# Fitting a nanobody to the sheet of an ACT domain

An arginine projects from the binding face of the target, an ACT domain-containing protein from Mycobacteriaceae. Around it lies a surface made mostly of β-strands, where small side chains mix with charged ones. The binder is a nanobody of 120 residues that meets this surface with its three binding loops, CDR1, CDR2 and CDR3. All structures and outcomes here are computed, not measured.

Target sequence: MERCEPHALTVEFDSSDHTQTLLRFAADLHRRRITITALSFTVPATERVRIDAEFIATGRQALTAQRTLQGRIGVLRTALRVPV

Starting nanobody: DVQLVESGGGLVQAGGSLRLSCAASGFFFFELHMYWGRQAPGKGREWVSDIDLVFGGTYYASSVKGRFTISRDNAKNTLYLQMNNLKPEDTALYYCVKSGMADYKYVQVWGQGTQVTVSS

Co-folded model of the target and the binder:
Amino acid sequence: MERCEPHALTVEFDSSDHTQTLLRFAADLHRRRITITALSFTVPATERVRIDAEFIATGRQALTAQRTLQGRIGVLRTALRVPV
Amino acid sequence: DVQLVESGGGLVQAGGSLRLSCAASGFFFFELHMYWGRQAPGKGREWVSDIDLVFGGTYYASSVKGRFTISRDNAKNTLYLQMNNLKPEDTALYYCVKSGMADYKYVQVWGQGTQVTVSS
């Protein structure tokens, strides 16, 4: 059985509906039963949203979440990291 | 623990240049940003420029774009701010901030700042 470990997922969005973007991000992780343990939500430009999330998951859960987000309209790039 | 020490401030005439440094020691589990802010006398804090440690992009407040350049030396764990064409309204205490995630929380560490004074 794969271990649950801390992961960080950073996602940058092309979106002017900033709050809806946050809601959809949280719903995506909730649907996968991922518990977010830390979150940073920023709007670096009018058409940009950035979310940095720390969560506990298996490597498989984290990769699946990243791949799902990469396929959504409005996602510009993602980075998935584990503790160094 | 992460600690930040700024240097390079001073007194300069309008139109002049200064280069600020922010030496960082230590690391967060997940590093997110390093940025420069400033606080002018009697005013609130203002975000100046940001470097994204995840994707590597640089960003600037409209008031400094084209005049200031942020950069980082990863090997030295040091953030720089090159300030050109300085104006009296750039007078402020300049401080650096490093953000990340550790121990299940978002964390920010602040330097003490370095004073920049631009005479007219």

Residues are numbered sequentially along each chain, without an antibody numbering scheme. Each trial makes one change to the working design, meaning the best design so far, and is compared with it.

## Around target D52 and R50

What happens when the binder's CDR3 changes from M to H at position 101?

The variant scores far below the working design, so M101 stays. The methionine lies across target A38, L39, D52, A53 and E54, whereas the histidine variant cannot be placed reliably. A polar ring is probably a poor substitute for a nonpolar chain over these small alanines.

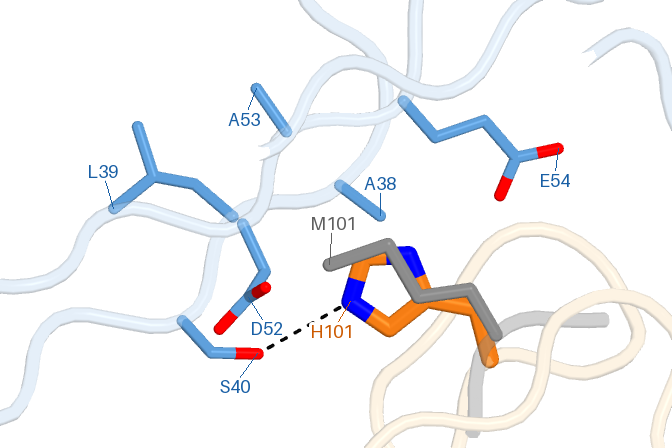
M to H at position 101, with the old side chain in gray, the new one in orange, and target A38, L39, S40, D52, A53 and E54 in blue. Only one of the repeated predictions is pictured each time, with dashes for its possible hydrogen bonds; a bond that most other predictions lack is treated as absent in the text.

How does L to R at position 32, in CDR1, fare?

It scores far below the working design and is dropped. Binder L32 rests against target D52, which might suggest room for a salt bridge, but the arginine variant yields no dependable model. Target R50 and R81 are also nearby, so a longer, positive side chain may meet crowding and repulsion.

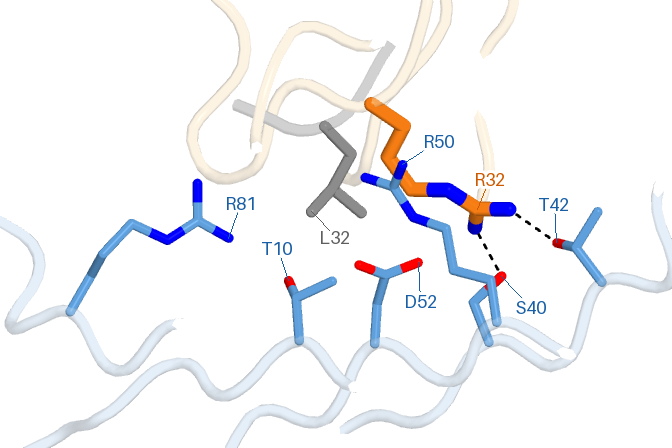
L to R at position 32, with target T10, S40, R50, D52 and R81.

Next door in CDR1, what is the effect of H to Q at position 33?

This change scores below the working design, and H33 is kept. The histidine forms a hydrogen bond with target R50. Glutamine can also accept hydrogen bonds, but how this variant sits is uncertain. Its more flexible side chain may hold an acceptor in place less well than the ring does.

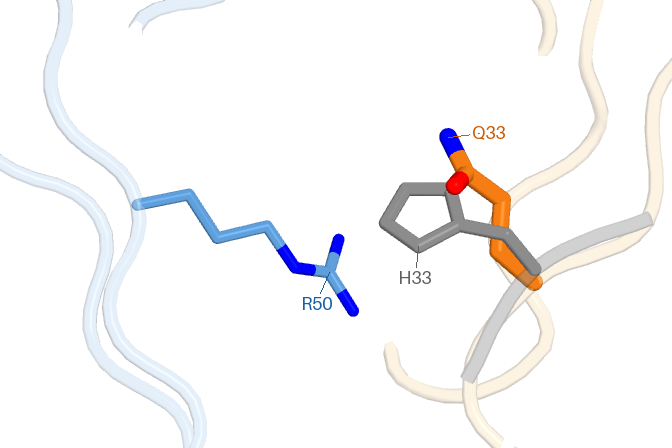
H to Q at position 33, with target R50.

In CDR2, where does D to N at position 52 leave the binder?

Its score falls far below that of the working design, so the aspartate remains. Binder D52 makes a salt bridge with target R50, and no trustworthy arrangement emerges with asparagine. The two side chains are almost the same size and shape, which points to the lost negative charge as the cause.

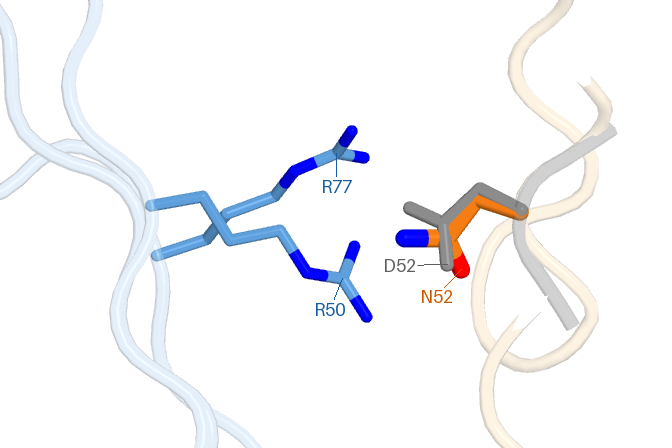
D to N at position 52, laid onto the earlier design's pose, with target R50 and R77.

## Across the sheet, from target T37 to R50

What comes of changing Y to R at position 104, in CDR3?

The variant scores above the working design and takes its place. The tyrosine lay against target T37 and I56. Arginine keeps the T37 contact, gives up I56 and adds a backbone hydrogen bond with target E54. That bond may explain the gain, perhaps helped by a positive charge near an acidic stretch, although no salt bridge is modelled.

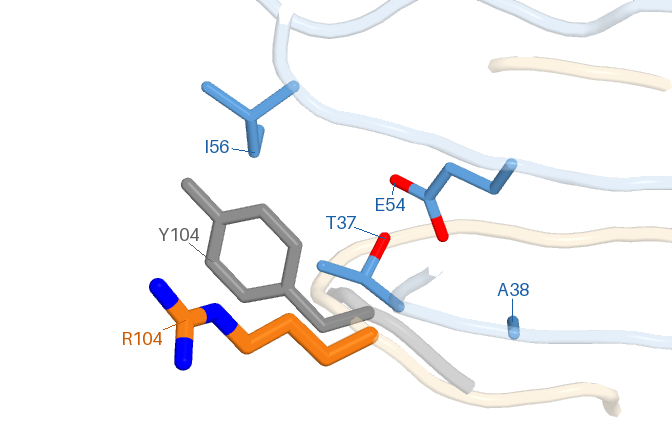
Y to R at position 104, with target T37, A38, E54 and I56.

With R104 carried forward, how does the binder respond to D to F at position 52?

The change scores far below the working design and is discarded. Binder D52 now lies close to target E12, a like charge, while still pairing with target R50. Phenylalanine would remove that repulsion, but it cannot form the salt bridge, and its placement is unresolved. Together with the asparagine trial, this suggests that the attraction to R50 outweighs the cost of being near E12.

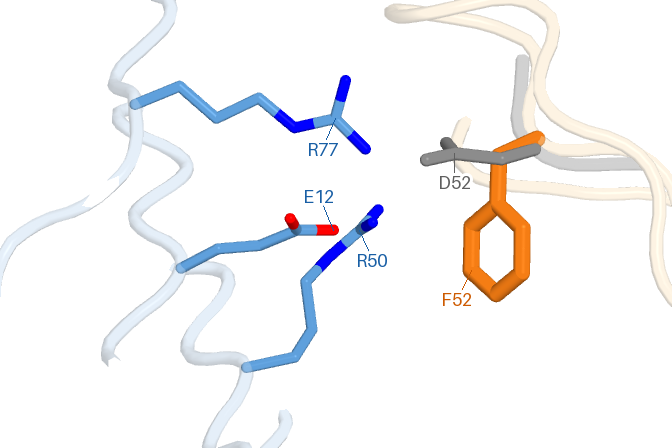
D to F at position 52, laid onto the earlier design's pose, with target E12, R50 and R77.

## On either side of target E54

What does exchanging one ring for another do, with F to H at position 30 in CDR1?

Histidine scores far below the working design, which keeps F30. The phenylalanine nestles among target P6, H7, A8, E54, R81, V82 and P83, bridging segments from both ends of the chain. The variant gives no reliable complex to compare. A smaller, polar ring probably suits the proline, alanine and valine surfaces less well.

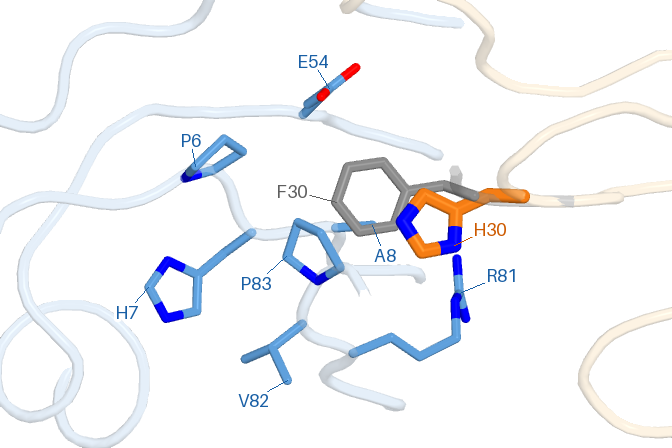
F to H at position 30, with target P6, H7, A8, E54, R81, V82 and P83.

And what of F to L at position 30?

This too scores far below the working design, and F30 stays. Leucine is nonpolar, yet the modelling cannot settle where the variant sits. Hydrophobicity alone seems insufficient, and the broad, flat face of phenylalanine may be what spans the patch from target P6 to P83.

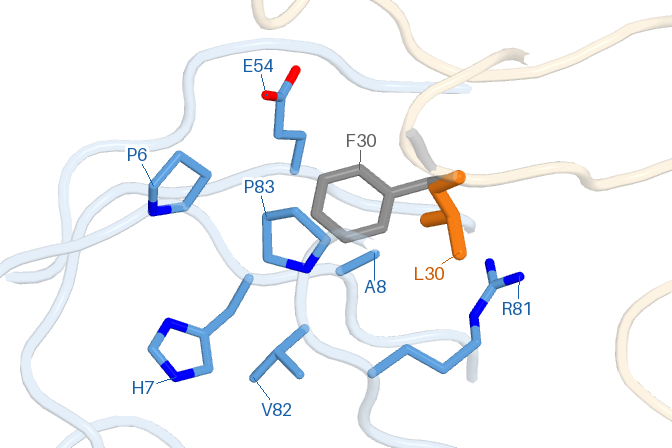
F to L at position 30, laid onto the earlier design's pose, with target P6, A8, E54, R81 and P83.

Back in CDR3, how does R to N at position 104 compare?

The result is a score far below the working design, so R104 is retained. The arginine touches target T37 and has its backbone hydrogen bond with target E54, while the contacts of asparagine cannot be read with confidence. Both tyrosine and arginine are much longer, so reach toward T37 may be what asparagine lacks.

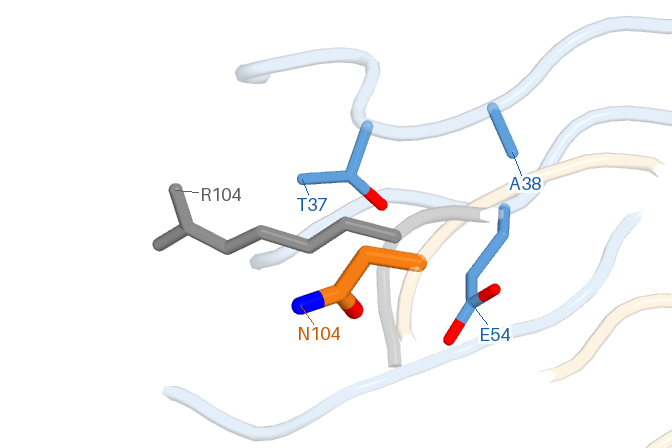
R to N at position 104, with target T37, A38 and E54.

## The strands bearing target T10 and A38

What follows from F to S at position 55, in CDR2?

Serine scores far below the working design and is not kept. Binder F55 covers target T10, E12, R77, T78 and A79, and the serine variant has no well-defined fit. Even polar and charged residues offer carbon surfaces for a ring to lie on, and serine is probably too small and polar to use them.

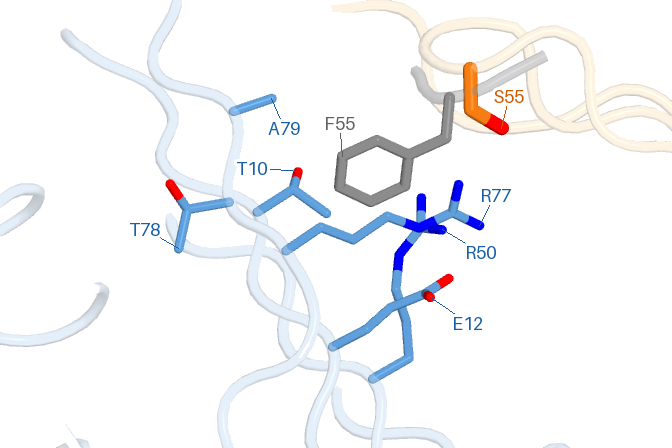
F to S at position 55, laid onto the earlier design's pose, with target T10, E12, R77, T78 and A79.

In the same loop, how does V to Q at position 54 turn out?

It scores far below the working design, leaving V54 in place. In the working design, this binder valine touches target T10 and R81. The glutamine model is too uncertain to interpret, but a longer, polar side chain may fit badly where a compact, nonpolar one sits against the sheet.

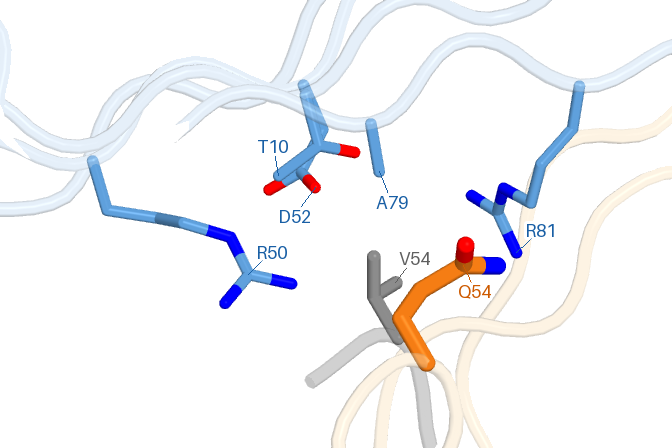
V to Q at position 54, laid onto the earlier design's pose, with target T10, R50, D52, A79 and R81.

What happens in CDR3 with M to F at position 101?

Phenylalanine scores above the working design and is carried forward. Just before this change, the methionine contacts target A38, D52 and E54. The ring keeps these and also reaches L39 and A53, as methionine did in the starting design. Elsewhere, binder F29 loses its packing against target P83. A rigid, nonpolar ring probably covers these strands more fully, and the histidine trial suggests that a polar ring cannot do the same job.

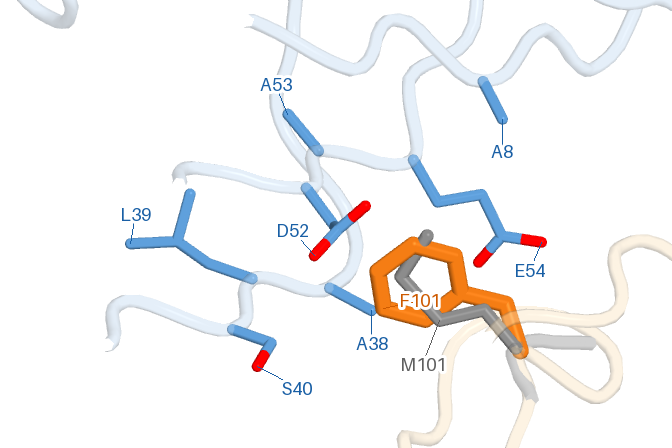
M to F at position 101, with target A38, L39, D52, A53 and E54.

With F101 in place, where does F to L at position 55 rank?

The variant scores far below the working design, so F55 remains. Here the ring spreads over target T10, E12, R50, R77, T78 and A79. Leucine holds on to only T10 and R77, though it adds a backbone hydrogen bond with R77. Binder F29 also regains target P83, and binder D52 is no longer close to target E12. These apparent benefits do not seem to repay the lost coverage.

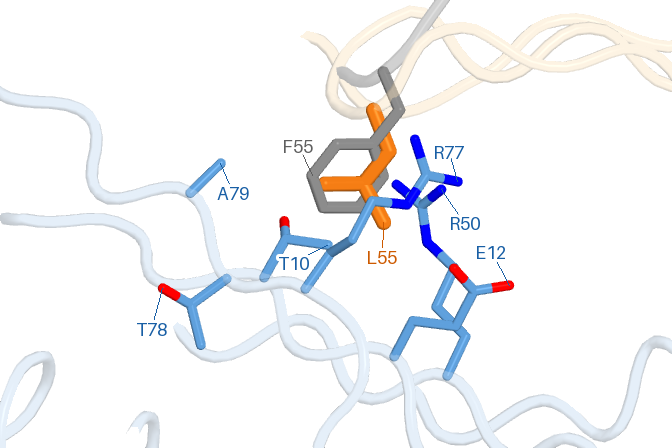
F to L at position 55, with target T10, E12, R50, R77, T78 and A79.

## Near the two ends of the target chain

What does a larger ring do in CDR1, with F to W at position 30?

Tryptophan scores below the working design and is set aside. It retains the contacts with target A8 and R81 but loses those with P6, H7, E54, V82 and P83. The bigger side chain thus touches less of the patch, probably because it cannot settle into the space that phenylalanine occupies.

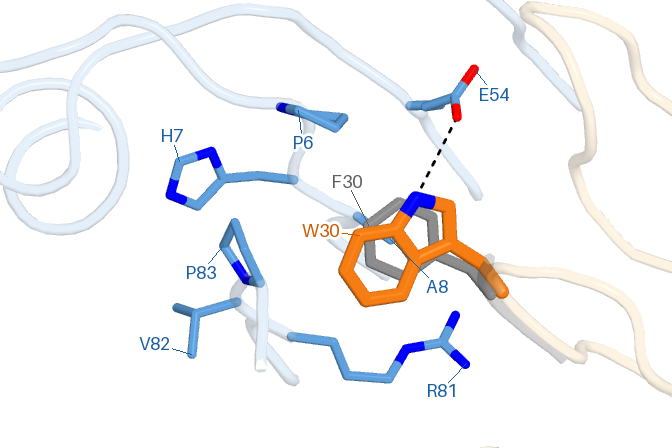
F to W at position 30, with target P6, H7, A8, E54, R81, V82 and P83.

How does CDR2 take F to H at position 55?

The score drops far below that of the working design, and F55 is kept. Phenylalanine lies over the strands carrying target T10 and R77, but no convincing placement is found with histidine. Read alongside serine and leucine, this suggests that the position needs a side chain that is both broad and nonpolar.

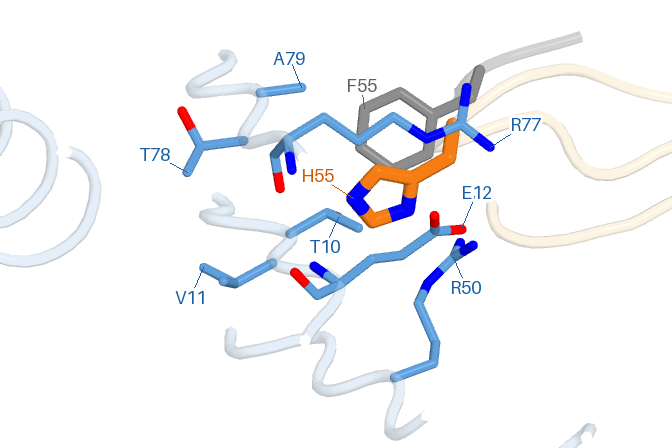
F to H at position 55, laid onto the earlier design's pose, with target T10, E12, R50, R77 and A79.

What is the outcome of F to I at position 30?

Isoleucine scores far below the working design, so F30 stays. It reaches target A8, R81 and P83 but loses P6, H7, E54 and V82. Neighbouring binder F29 picks up a contact with P83, without rescuing the variant. As with leucine, a branched chain appears unable to stand in for the flat ring.

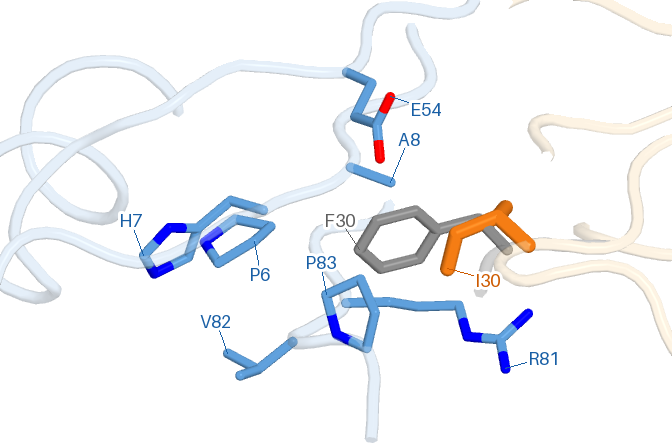
F to I at position 30, with target P6, H7, A8, E54, R81, V82 and P83.

One residue earlier in CDR1, what does F to R at position 29 do?

This variant scores above the working design and replaces it. Binder F29 only grazes target E54 and P83. Arginine lies against target P6 and P83 and forms a salt bridge with E54. The gain probably draws on both parts of the side chain, with the carbon stem suiting the prolines and the charged tip suiting the glutamate.

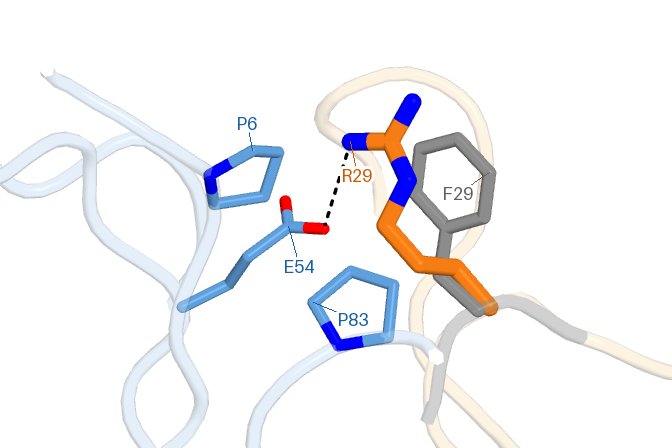
F to R at position 29, with target P6, E54 and P83.

## The whole interface

The best design overall combines Y to R at position 104, M to F at position 101 and F to R at position 29. It scores far above the starting design, and its interface is predicted with confidence.

Final nanobody: DVQLVESGGGLVQAGGSLRLSCAASGFFRFELHMYWGRQAPGKGREWVSDIDLVFGGTYYASSVKGRFTISRDNAKNTLYLQMNNLKPEDTALYYCVKSGFADRKYVQVWGQGTQVTVSS

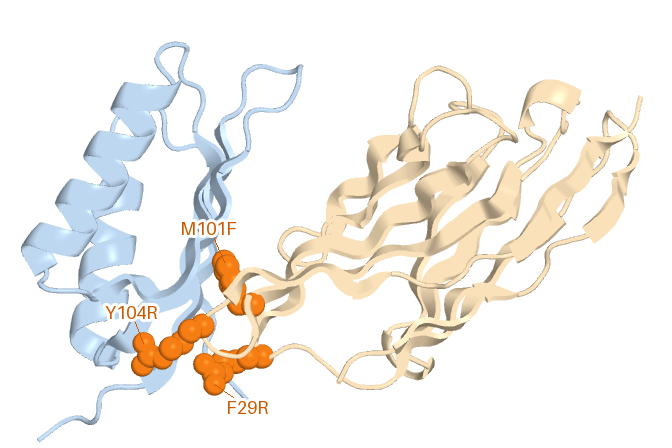
The final complex, with the target in pale blue, the binder in pale orange, and the side chains that differ from the start as orange spheres.

The predictions favor a binder that lays phenylalanine rings on three patches of this target. Binder F30 sits among target P6 to A8 and R81 to P83. Binder F55 covers target T10, E12 and R77 to A79, and binder F101 spans target A38, L39 and D52 to E54. Shape appears to matter as much as hydrophobicity, since every substitute tried at positions 30 and 55 scores below phenylalanine. At position 101, methionine is workable but less favored.

Around the rings, the predictions favor charges that have a specific partner: binder D52 with target R50, and binder R29 with target E54. Position 104 prefers a long side chain against target T37, with arginine the best of those tried. Its backbone hydrogen bond with target E54 is absent from the final model, as is the bond from binder H33 to target R50, so those bonds are uncertain explanations for the preferences at 104 and 33. Binder L32 and V54 supply compact, nonpolar contacts. Binder E31 makes a backbone hydrogen bond with target R81 and binder Y106 touches target S40, but neither is tested.

For predicted binding, the changes to avoid are histidine at any of the three ring positions, smaller side chains at 30 or 55, tryptophan at 30, and loss of the negative charge at binder position 52. The predictions also disfavor glutamine at 33, a short amide at 104, and long polar or charged side chains in place of binder L32 and V54.